# Substitutions in a nanobody against a YlxR family protein

The target, a YlxR family protein from Tomitella: MARFGTEARHRSGSSVAPVRTCVGCRGRGFRTDLLRVVSRPAQESKAGVSAPQDAVAASVVPDPRRRLPGRGAWIHPSWECVHAAERRRAFARALRVRGNPDTRPLAEYMAQIAPVRGGADGR

The starting nanobody, numbered sequentially rather than by an antibody scheme: EVQLVESGGGQVETGGSLRLSCQASGSVSSIFVMAWFRQRPGKEREFVATIILDKGTTTYGSSVKGRFTISRDNAKSTVYLQMNSLKPEDTAVYYCYAWQPGSESWGQGTQVTVSS

Structure prediction before any mutation:
Amino acid sequence: MARFGTEARHRSGSSVAPVRTCVGCRGRGFRTDLLRVVSRPAQESKAGVSAPQDAVAASVVPDPRRRLPGRGAWIHPSWECVHAAERRRAFARALRVRGNPDTRPLAEYMAQIAPVRGGADGR
Amino acid sequence: EVQLVESGGGQVETGGSLRLSCQASGSVSSIFVMAWFRQRPGKEREFVATIILDKGTTTYGSSVKGRFTISRDNAKSTVYLQMNSLKPEDTAVYYCYAWQPGSESWGQGTQVTVSS
């Protein structure tokens, strides 16, 4: 039995970085390139007699630190992908929420991180 | 449906200033974010500035921070871009952008040319 190489340093099974599908464009990307989002449930008005004016629908909340509990979805942090996800109602499907969730919390986050590009044809 | 019309572009010398305007019309009450983007010659469109209309919160691209200021006049459905200390690399077509849940709109663009 011979000599071993000193080279057998194979650790193993180490996994490839997880790949996720963007709910906007349906392209695959590494998690490092995608923003996780979660749902925040609709505000229940039972606890407060809230005027029906601003009953809060379920909303799409950004989770850039990947710490919020619950089912998540992944999206490129771009306006183009947010709009595509809205057009196909992909947030509701991916997050398992009813109705058309409010995307303004995501848009507020997007406005702060200075998106890389716009997708309009008028380039 | 929202239409955006930019104005205020033109030629200016290095160190000069210009003020761009973008007036929104149509179904403007739901607009949540307005922004400016630009496309420099030979480059992809890039972010310049945003404003969240209800809060007034602003964000700037690093190359314009400190020189450009976005502001709004909600009564006129208009946002502005004050551009100071202009440099030749600010030469671009500047586009207004508006976002509301489920919809986005772009203006046709206005040319800014900064000469040496």
């Amino acid at each position: 039995m011979a000599r071993f190489g000193t080279e057998a340093r194979h650790r193993s099974g180490s996994s490839v970085a997880p790949v996720r599908t963007c709910v906007g464009c349906r392209g695959r990307g590494f998690r490092t390139d995608l923003l996780r989002v979660v749902s925040r449930p609709a505000q229940e008005s039972k606890a407060g007699v809230s005027a029906p004016q601003d009953a809060v629908a379920a909303s799409v909340v950004p989770d850039p630190r990947r710490r919020l509990p619950g089912r998540g979805a992944w999206i490129h942090p771009s306006w183009e992908c947010v709009h595509a996800a809205e057009r196909r109602r992909a947030f509701a499907r991916a997050l398992r929420v009813r109705g058309n969730p409010d995307t303004r919390p995501l848009a507020e986050y997007m406005a702060q991180i200075a998106p890389v590009r716009g997708g309009a044809d008028g380039r | 449906e929202v239409q955006l019309v930019e104005s205020g572009g033109g030629q200016v010398e290095t160190g000069g200033s210009l003020r761009l305007s973008c007036q929104a019309s149509g179904s403007v009450s739901s607009i949540f974010v307005m922004a400016w983007f630009r496309q420099r010659p030979g480059k992809e469109r890039e972010f310049v500035a945003t404003i969240i209309l209800d809060k007034g919160t602003t964000t700037y691209g690093s190359s314009v921070k400190g020189r450009f200021t976005i502001s709004r006049d909600n009564a006129k459905s208009t946002v502005y871009l004050q551009m100071n200390s202009l440099k030749p690399e600010d030469t671009a077509v500047y586009y207004c952008y508006a976002w509301q849940p489920g919809s986005e709109s772009w203006g046709q663009g206005t040319q800014v040319t900064v000469s040496s």

All structures and binding outcomes here were computed predictions, not laboratory measurements.

## Round 1: G102F

G102F, in the binder's CDR3 loop, was predicted to boost binding. Gly102 had offered only a backbone hydrogen bond to target Glu86. Phenylalanine kept that bond and laid its side chain against target Glu86 and Asn100. The added packing probably outweighed the loss of a contact between binder Phe47 and target Pro115. This variant became the best design so far.

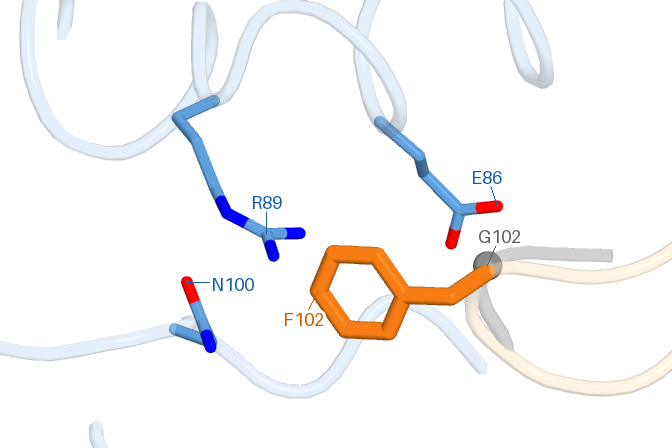
G102F beside target Glu86, Arg89 and Asn100, with the old residue in gray, the new one in orange and the target's residues in blue. In every panel, a dashed line is a polar contact in that particular model; the text follows the consensus of the predictions, so the two can differ.

## Round 2: P101R

With P101R, next door in CDR3, the modelled interaction stayed about the same. The proline had rested against target Arg104. Arginine added a salt bridge to target Asp102 and hydrogen bonds to the backbone of target Asn100 and Pro101, but also brought its positive charge close to that of Arg104. Attraction and repulsion may have cancelled, and the binder kept its proline.

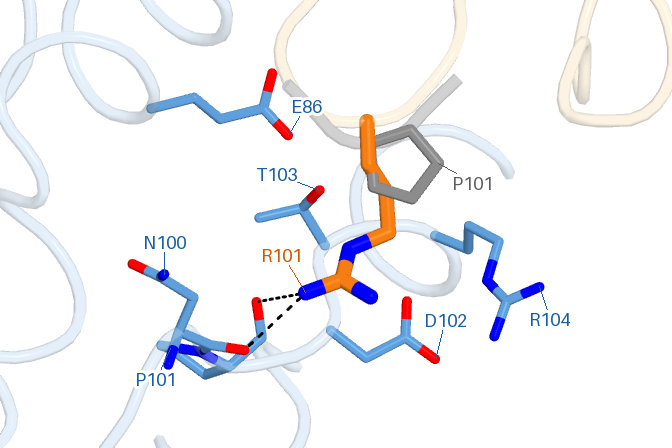
P101R with target Asn100, Pro101, Asp102 and Arg104.

## Round 3: F32Q

The CDR1 substitution F32Q was predicted to diminish binding sharply. Phe32 had lain against Arg104, Ala107 and Glu108 on a target helix. With glutamine, the nanobody could not be placed reliably, so there were no new contacts to interpret. Even charged residues such as arginine and glutamate have hydrocarbon stretches, which the ring probably covered better than an amide could.

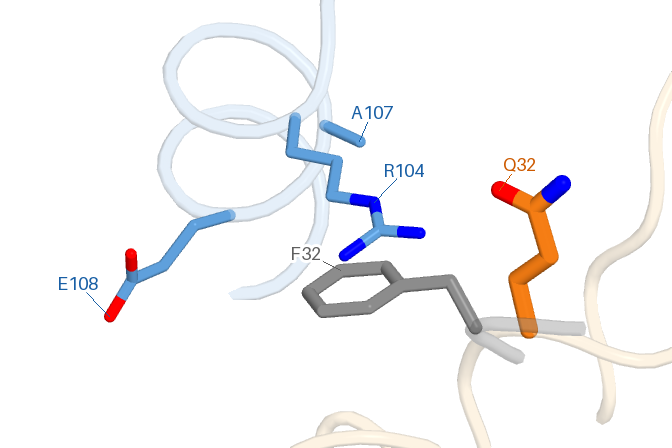
F32Q with target Arg104, Ala107 and Glu108.

## Round 4: F32R

F32R put arginine at the same site, and the modelled interaction got much weaker. No trustworthy arrangement of the complex emerged. Arginine might in principle have paired with target Glu108, but target Arg104 was also nearby, and a flexible, charged chain was probably a poor substitute for a flat, nonpolar ring.

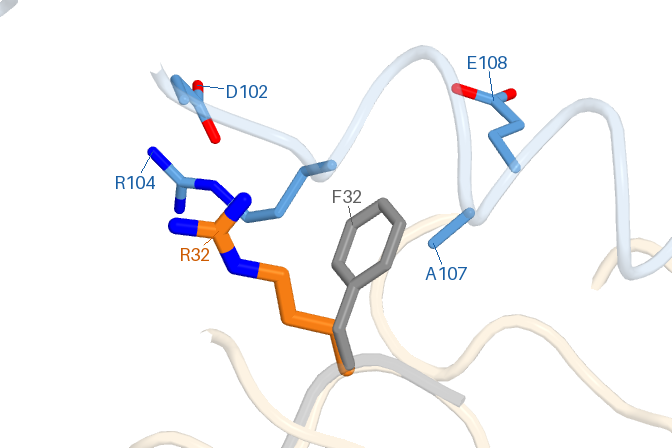
F32R laid onto the earlier design's pose, near target Asp102, Arg104, Ala107 and Glu108.

## Round 5: W99Q

W99Q, in CDR3, greatly diminished predicted binding. Trp99 had bridged two target helices, touching Trp79 on one and Thr103, Arg104 and Ala107 on the other. The glutamine variant had no dependable position on the target. Its smaller, polar side chain presumably could not fill the space that the broad indole ring had occupied.

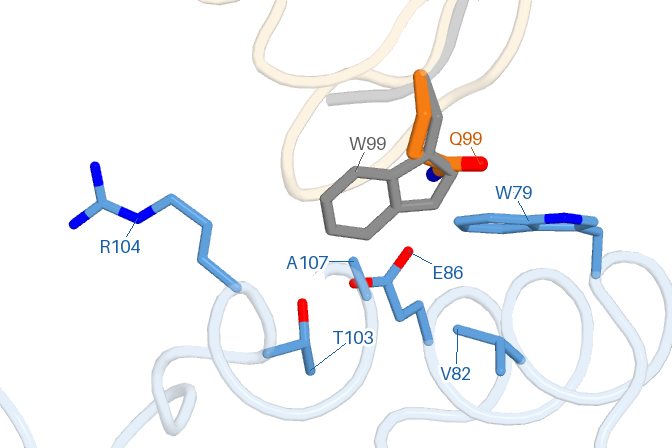
W99Q laid onto the earlier design's pose, among target Trp79, Thr103, Arg104 and Ala107.

## Round 6: Y97T

After Y97T, at the start of CDR3, the modelled interaction became far weaker. Tyr97 had leaned on target Trp79, and with threonine the geometry of the complex was uncertain. Threonine was probably too short to replace this contact between aromatic residues, although the tyrosine may also have supported the loop's shape.

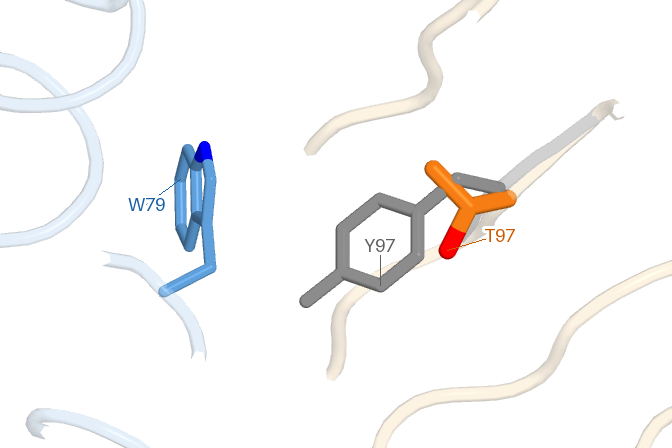
Y97T laid onto the earlier design's pose, beside target Trp79.

## Round 7: T59L

T59L, in CDR2, was predicted to diminish binding. Thr59 had touched target Gln112 and made a hydrogen bond to the backbone of target Ala111. Leucine preserved the Gln112 contact but, having no hydroxyl group, lost the bond. This suggested that a small polar residue suited the site better than extra hydrocarbon.

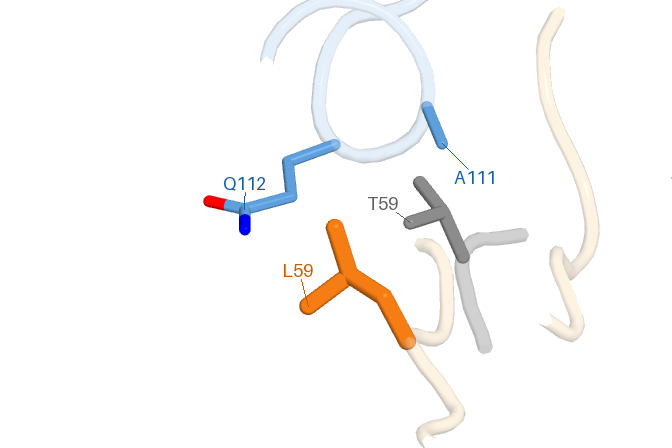
T59L with target Ala111 and Gln112.

## Round 8: E104S

With E104S, in CDR3, the modelled interaction got stronger. Binder Glu104 had only grazed target His83, whereas serine formed a hydrogen bond with it. The nanobody also shifted: its Trp99 gained a hydrogen bond to His83, and its Phe47 and Thr59 reached target Pro115. Meanwhile, binder Val33 left target Trp79, and binder Ile52 left target Ala111.

The gain could have come from the new bonds, the shift or the removal of a negative charge, and this round alone could not separate them. E104S joined G102F in the best design so far.

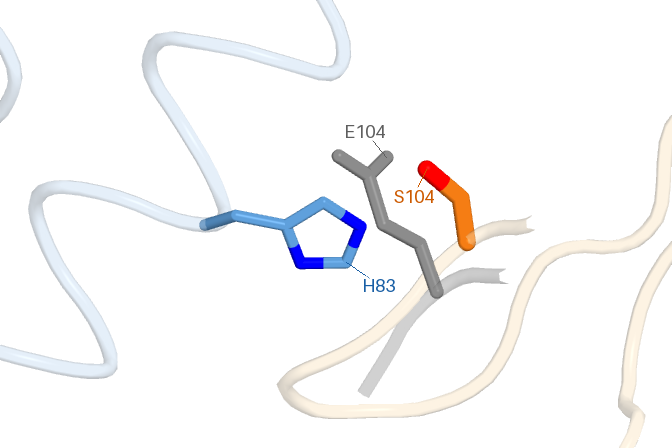
E104S beside target His83.

## Round 9: W99I

W99I, in CDR3, was predicted to diminish binding severely. Tryptophan had contacted target Trp79, His83, Thr103, Arg104 and Ala107, but isoleucine reached only Trp79 and could not hydrogen-bond to His83. The nanobody moved, and new contacts, including a salt bridge from its Asp54 to target Arg104, did not compensate. Taken with W99Q, this implied that the site needed tryptophan's size and shape, beyond mere hydrophobicity.

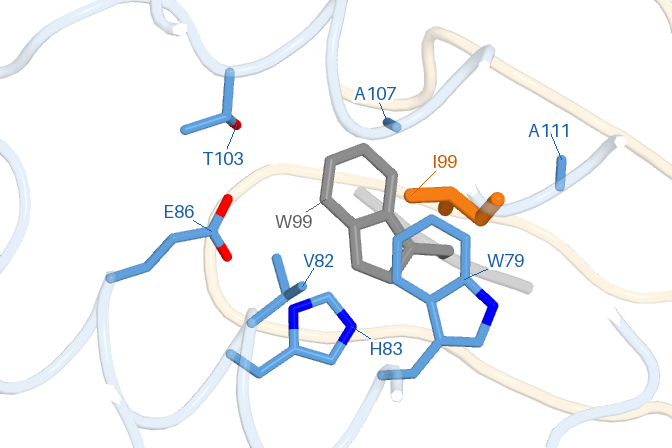
W99I among target Trp79, His83, Thr103 and Ala107.

## Round 10: F32N

F32N, in CDR1, weakened the modelled interaction. Asparagine still touched target Arg104 and made a hydrogen bond to target Glu108, but the ring's packing against Ala107 and Glu108 was gone. Binder Asp54 also ended up near the similarly charged Glu108. The penalty was milder than glutamine or arginine had incurred in the earlier design, yet all three results pointed to a preference for a nonpolar ring.

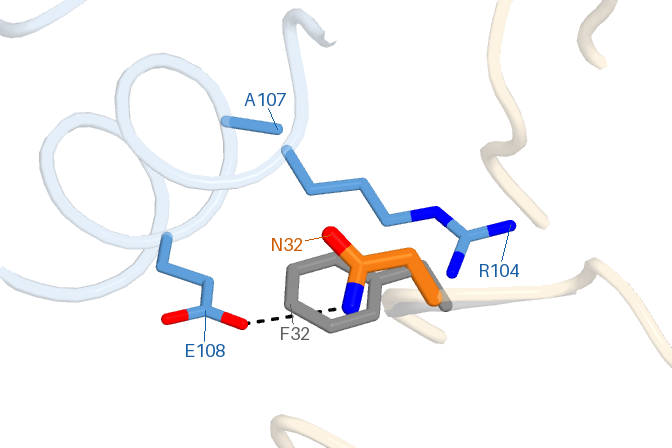
F32N with target Arg104, Ala107 and Glu108.

## Round 11: T59I

The CDR2 substitution T59I diminished predicted binding. In the best design so far, Thr59 sat against target Pro115, whereas isoleucine met target Gln112 instead. Target Ala111 also lost its contact with binder Thr50 and gained one with binder Ile52. Isoleucine is branched like threonine, so branching was evidently insufficient. As with leucine, a larger nonpolar side chain seemed to fit less well.

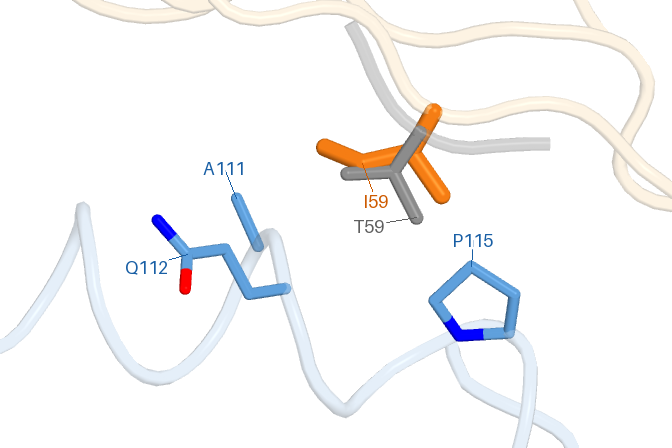
T59I with target Ala111, Gln112 and Pro115.

## Round 12: V33I

V33I, in CDR1, left predicted binding essentially unchanged. Valine had just brushed target Ala107 and Ala111, while the longer isoleucine packed against target Trp79 and Ala107. However, neighbouring binder Phe32 lost its own contact with Ala107, so packing may simply have been redistributed. Valine was retained.

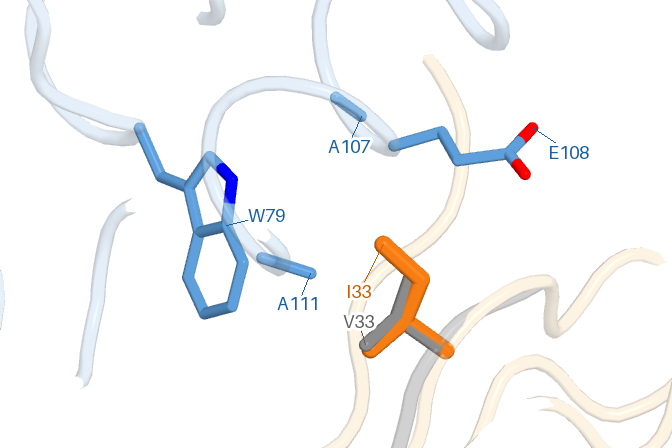
V33I with target Trp79, Ala107, Glu108 and Ala111.

## Round 13: I52K

When I52K was introduced into CDR2, the modelled interaction got far weaker. Ile52 had rested against target Glu108, and the lysine variant gave no reliable bound structure. An acidic neighbour does not guarantee a useful salt bridge. Binder Lys55 already paired with Glu108, so another lysine may have crowded positive charges together while giving up nonpolar packing.

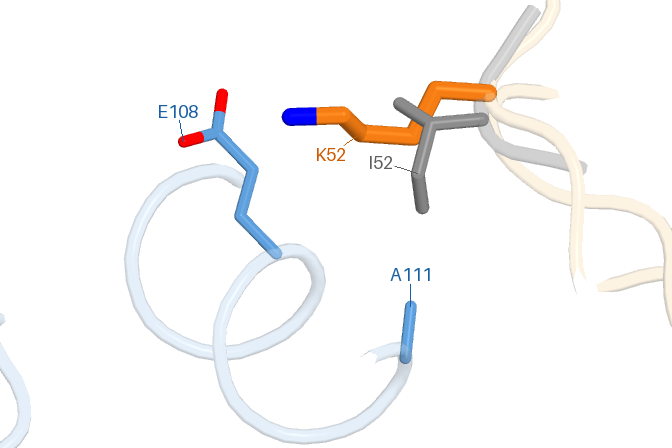
I52K with target Glu108 and Ala111.

## Round 14: S104Q

S104Q, in CDR3, made little difference to the modelled interaction. Glutamine packed against target His83 in place of serine's hydrogen bond. As the nanobody shifted, its Trp99 lost His83 and its Thr59 lost target Pro115, but its Val33 gained target Trp79 and Ala111, and its Thr50 bonded to the Ala111 backbone. Serine's hydrogen bond therefore appeared replaceable, although serine stayed in the best design so far.

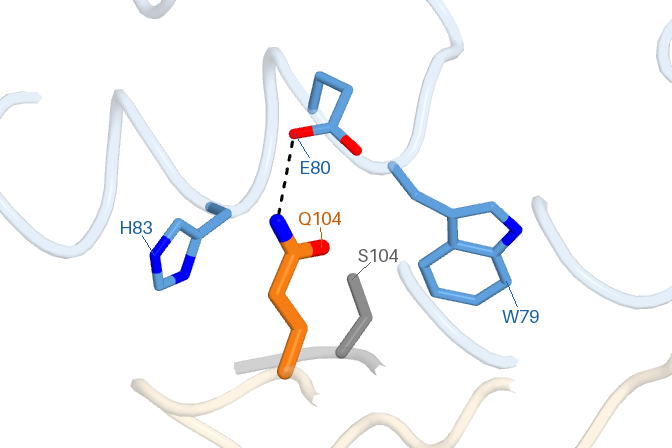
S104Q near target Trp79, Glu80 and His83.

## Round 15: F102I

F102I, in CDR3, was predicted to diminish binding. Isoleucine kept the backbone hydrogen bond to target Glu86 and added one to target His83, but lacked phenylalanine's packing against Glu86 and Asn100 of the target. The ring's reach and flat face apparently mattered more than the additional bond.

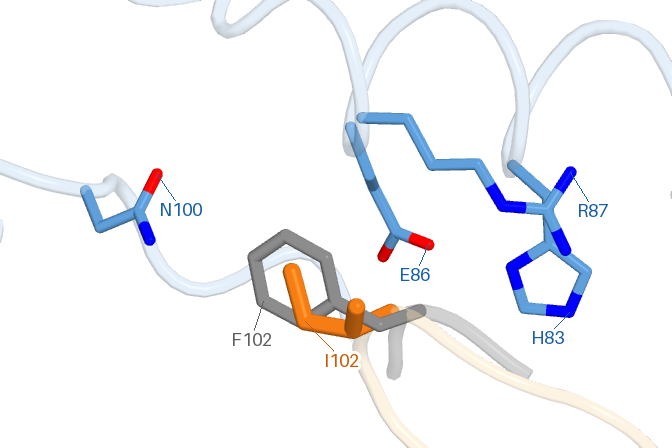
F102I with target His83, Glu86, Arg87 and Asn100.

## Round 16: S104D

With S104D, in CDR3, the modelled interaction got weaker. Aspartate touched target His83 without serine's hydrogen bond. The nanobody shifted, and its Trp99 and Ser103 also lost their bonds to His83, although its Val33 and Ile52 regained some packing. Both acidic residues tried here had fared worse than serine, while neutral glutamine had matched it. Negative charge was thus a likelier liability than size.

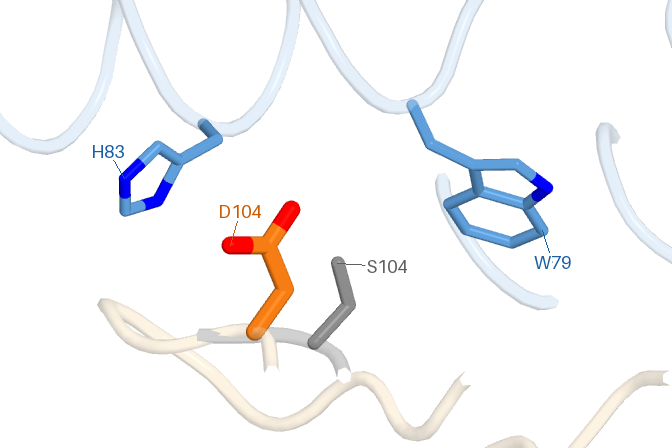
S104D near target Trp79 and His83.

## Round 17: F102S

F102S, in CDR3, was predicted to diminish binding greatly. The backbone hydrogen bond to target Glu86 survived, but packing against target Glu86 and Asn100 disappeared. The nanobody also moved, carrying its Thr59 from target Pro115 to Gln112. Every residue tried at binder position 102 had made that backbone bond, so phenylalanine's advantage most likely lay in its side chain.

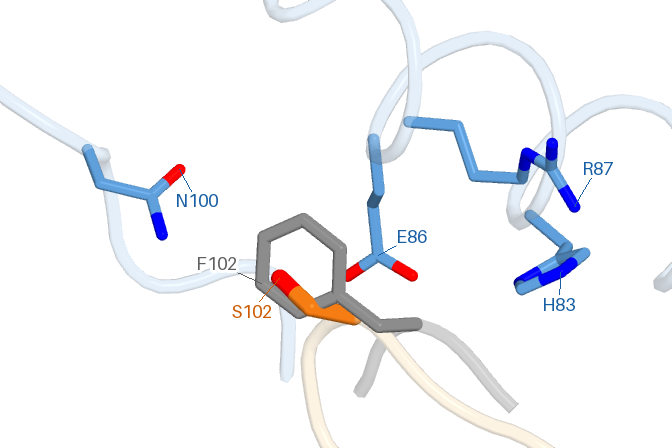
F102S with target His83, Glu86, Arg87 and Asn100.

## The final design

The best design overall carried G102F and E104S. Its modelled interaction was far stronger than that of the starting nanobody, and its interface was predicted with confidence.

Final sequence: EVQLVESGGGQVETGGSLRLSCQASGSVSSIFVMAWFRQRPGKEREFVATIILDKGTTTYGSSVKGRFTISRDNAKSTVYLQMNSLKPEDTAVYYCYAWQPFSSSWGQGTQVTVSS

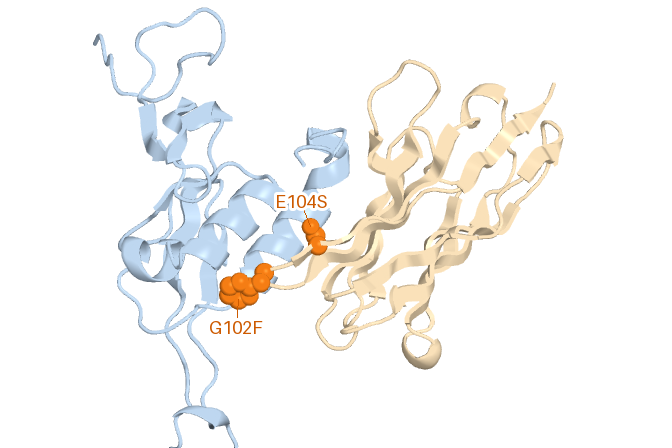
The whole final complex, with the target in pale blue, the binder in pale orange and the side chains introduced by G102F and E104S as orange spheres.

## What this target wants from a binder

The predictions favored large aromatic side chains spread across the target's helices. Binder Trp99 spanned target Trp79, His83, Thr103, Arg104 and Ala107, with binder Tyr97 also against Trp79. Binder Phe32 covered target Arg104, Ala107 and Glu108, and binder Phe102 covered target Glu86 and Asn100. Every replacement tried for these rings diminished predicted binding, even when it added a hydrogen bond.

Around this core, the predictions favored a neutral polar residue, serine or glutamine, at binder position 104 facing target His83. They also preferred threonine at binder position 59 and isoleucine at 52. Binder Phe47 on target Ala114 and Pro115, binder Thr50 on target Ala111, and the salt bridge from binder Lys55 to target Glu108 were also part of the interface, but those residues were never varied.

The changes to avoid, according to the predictions, were removal of the aromatic rings, an acidic residue at binder position 104, leucine or isoleucine at 59, and lysine at 52. Although the target surface carried several charges, no substitution that added a charge to the binder was predicted to boost binding.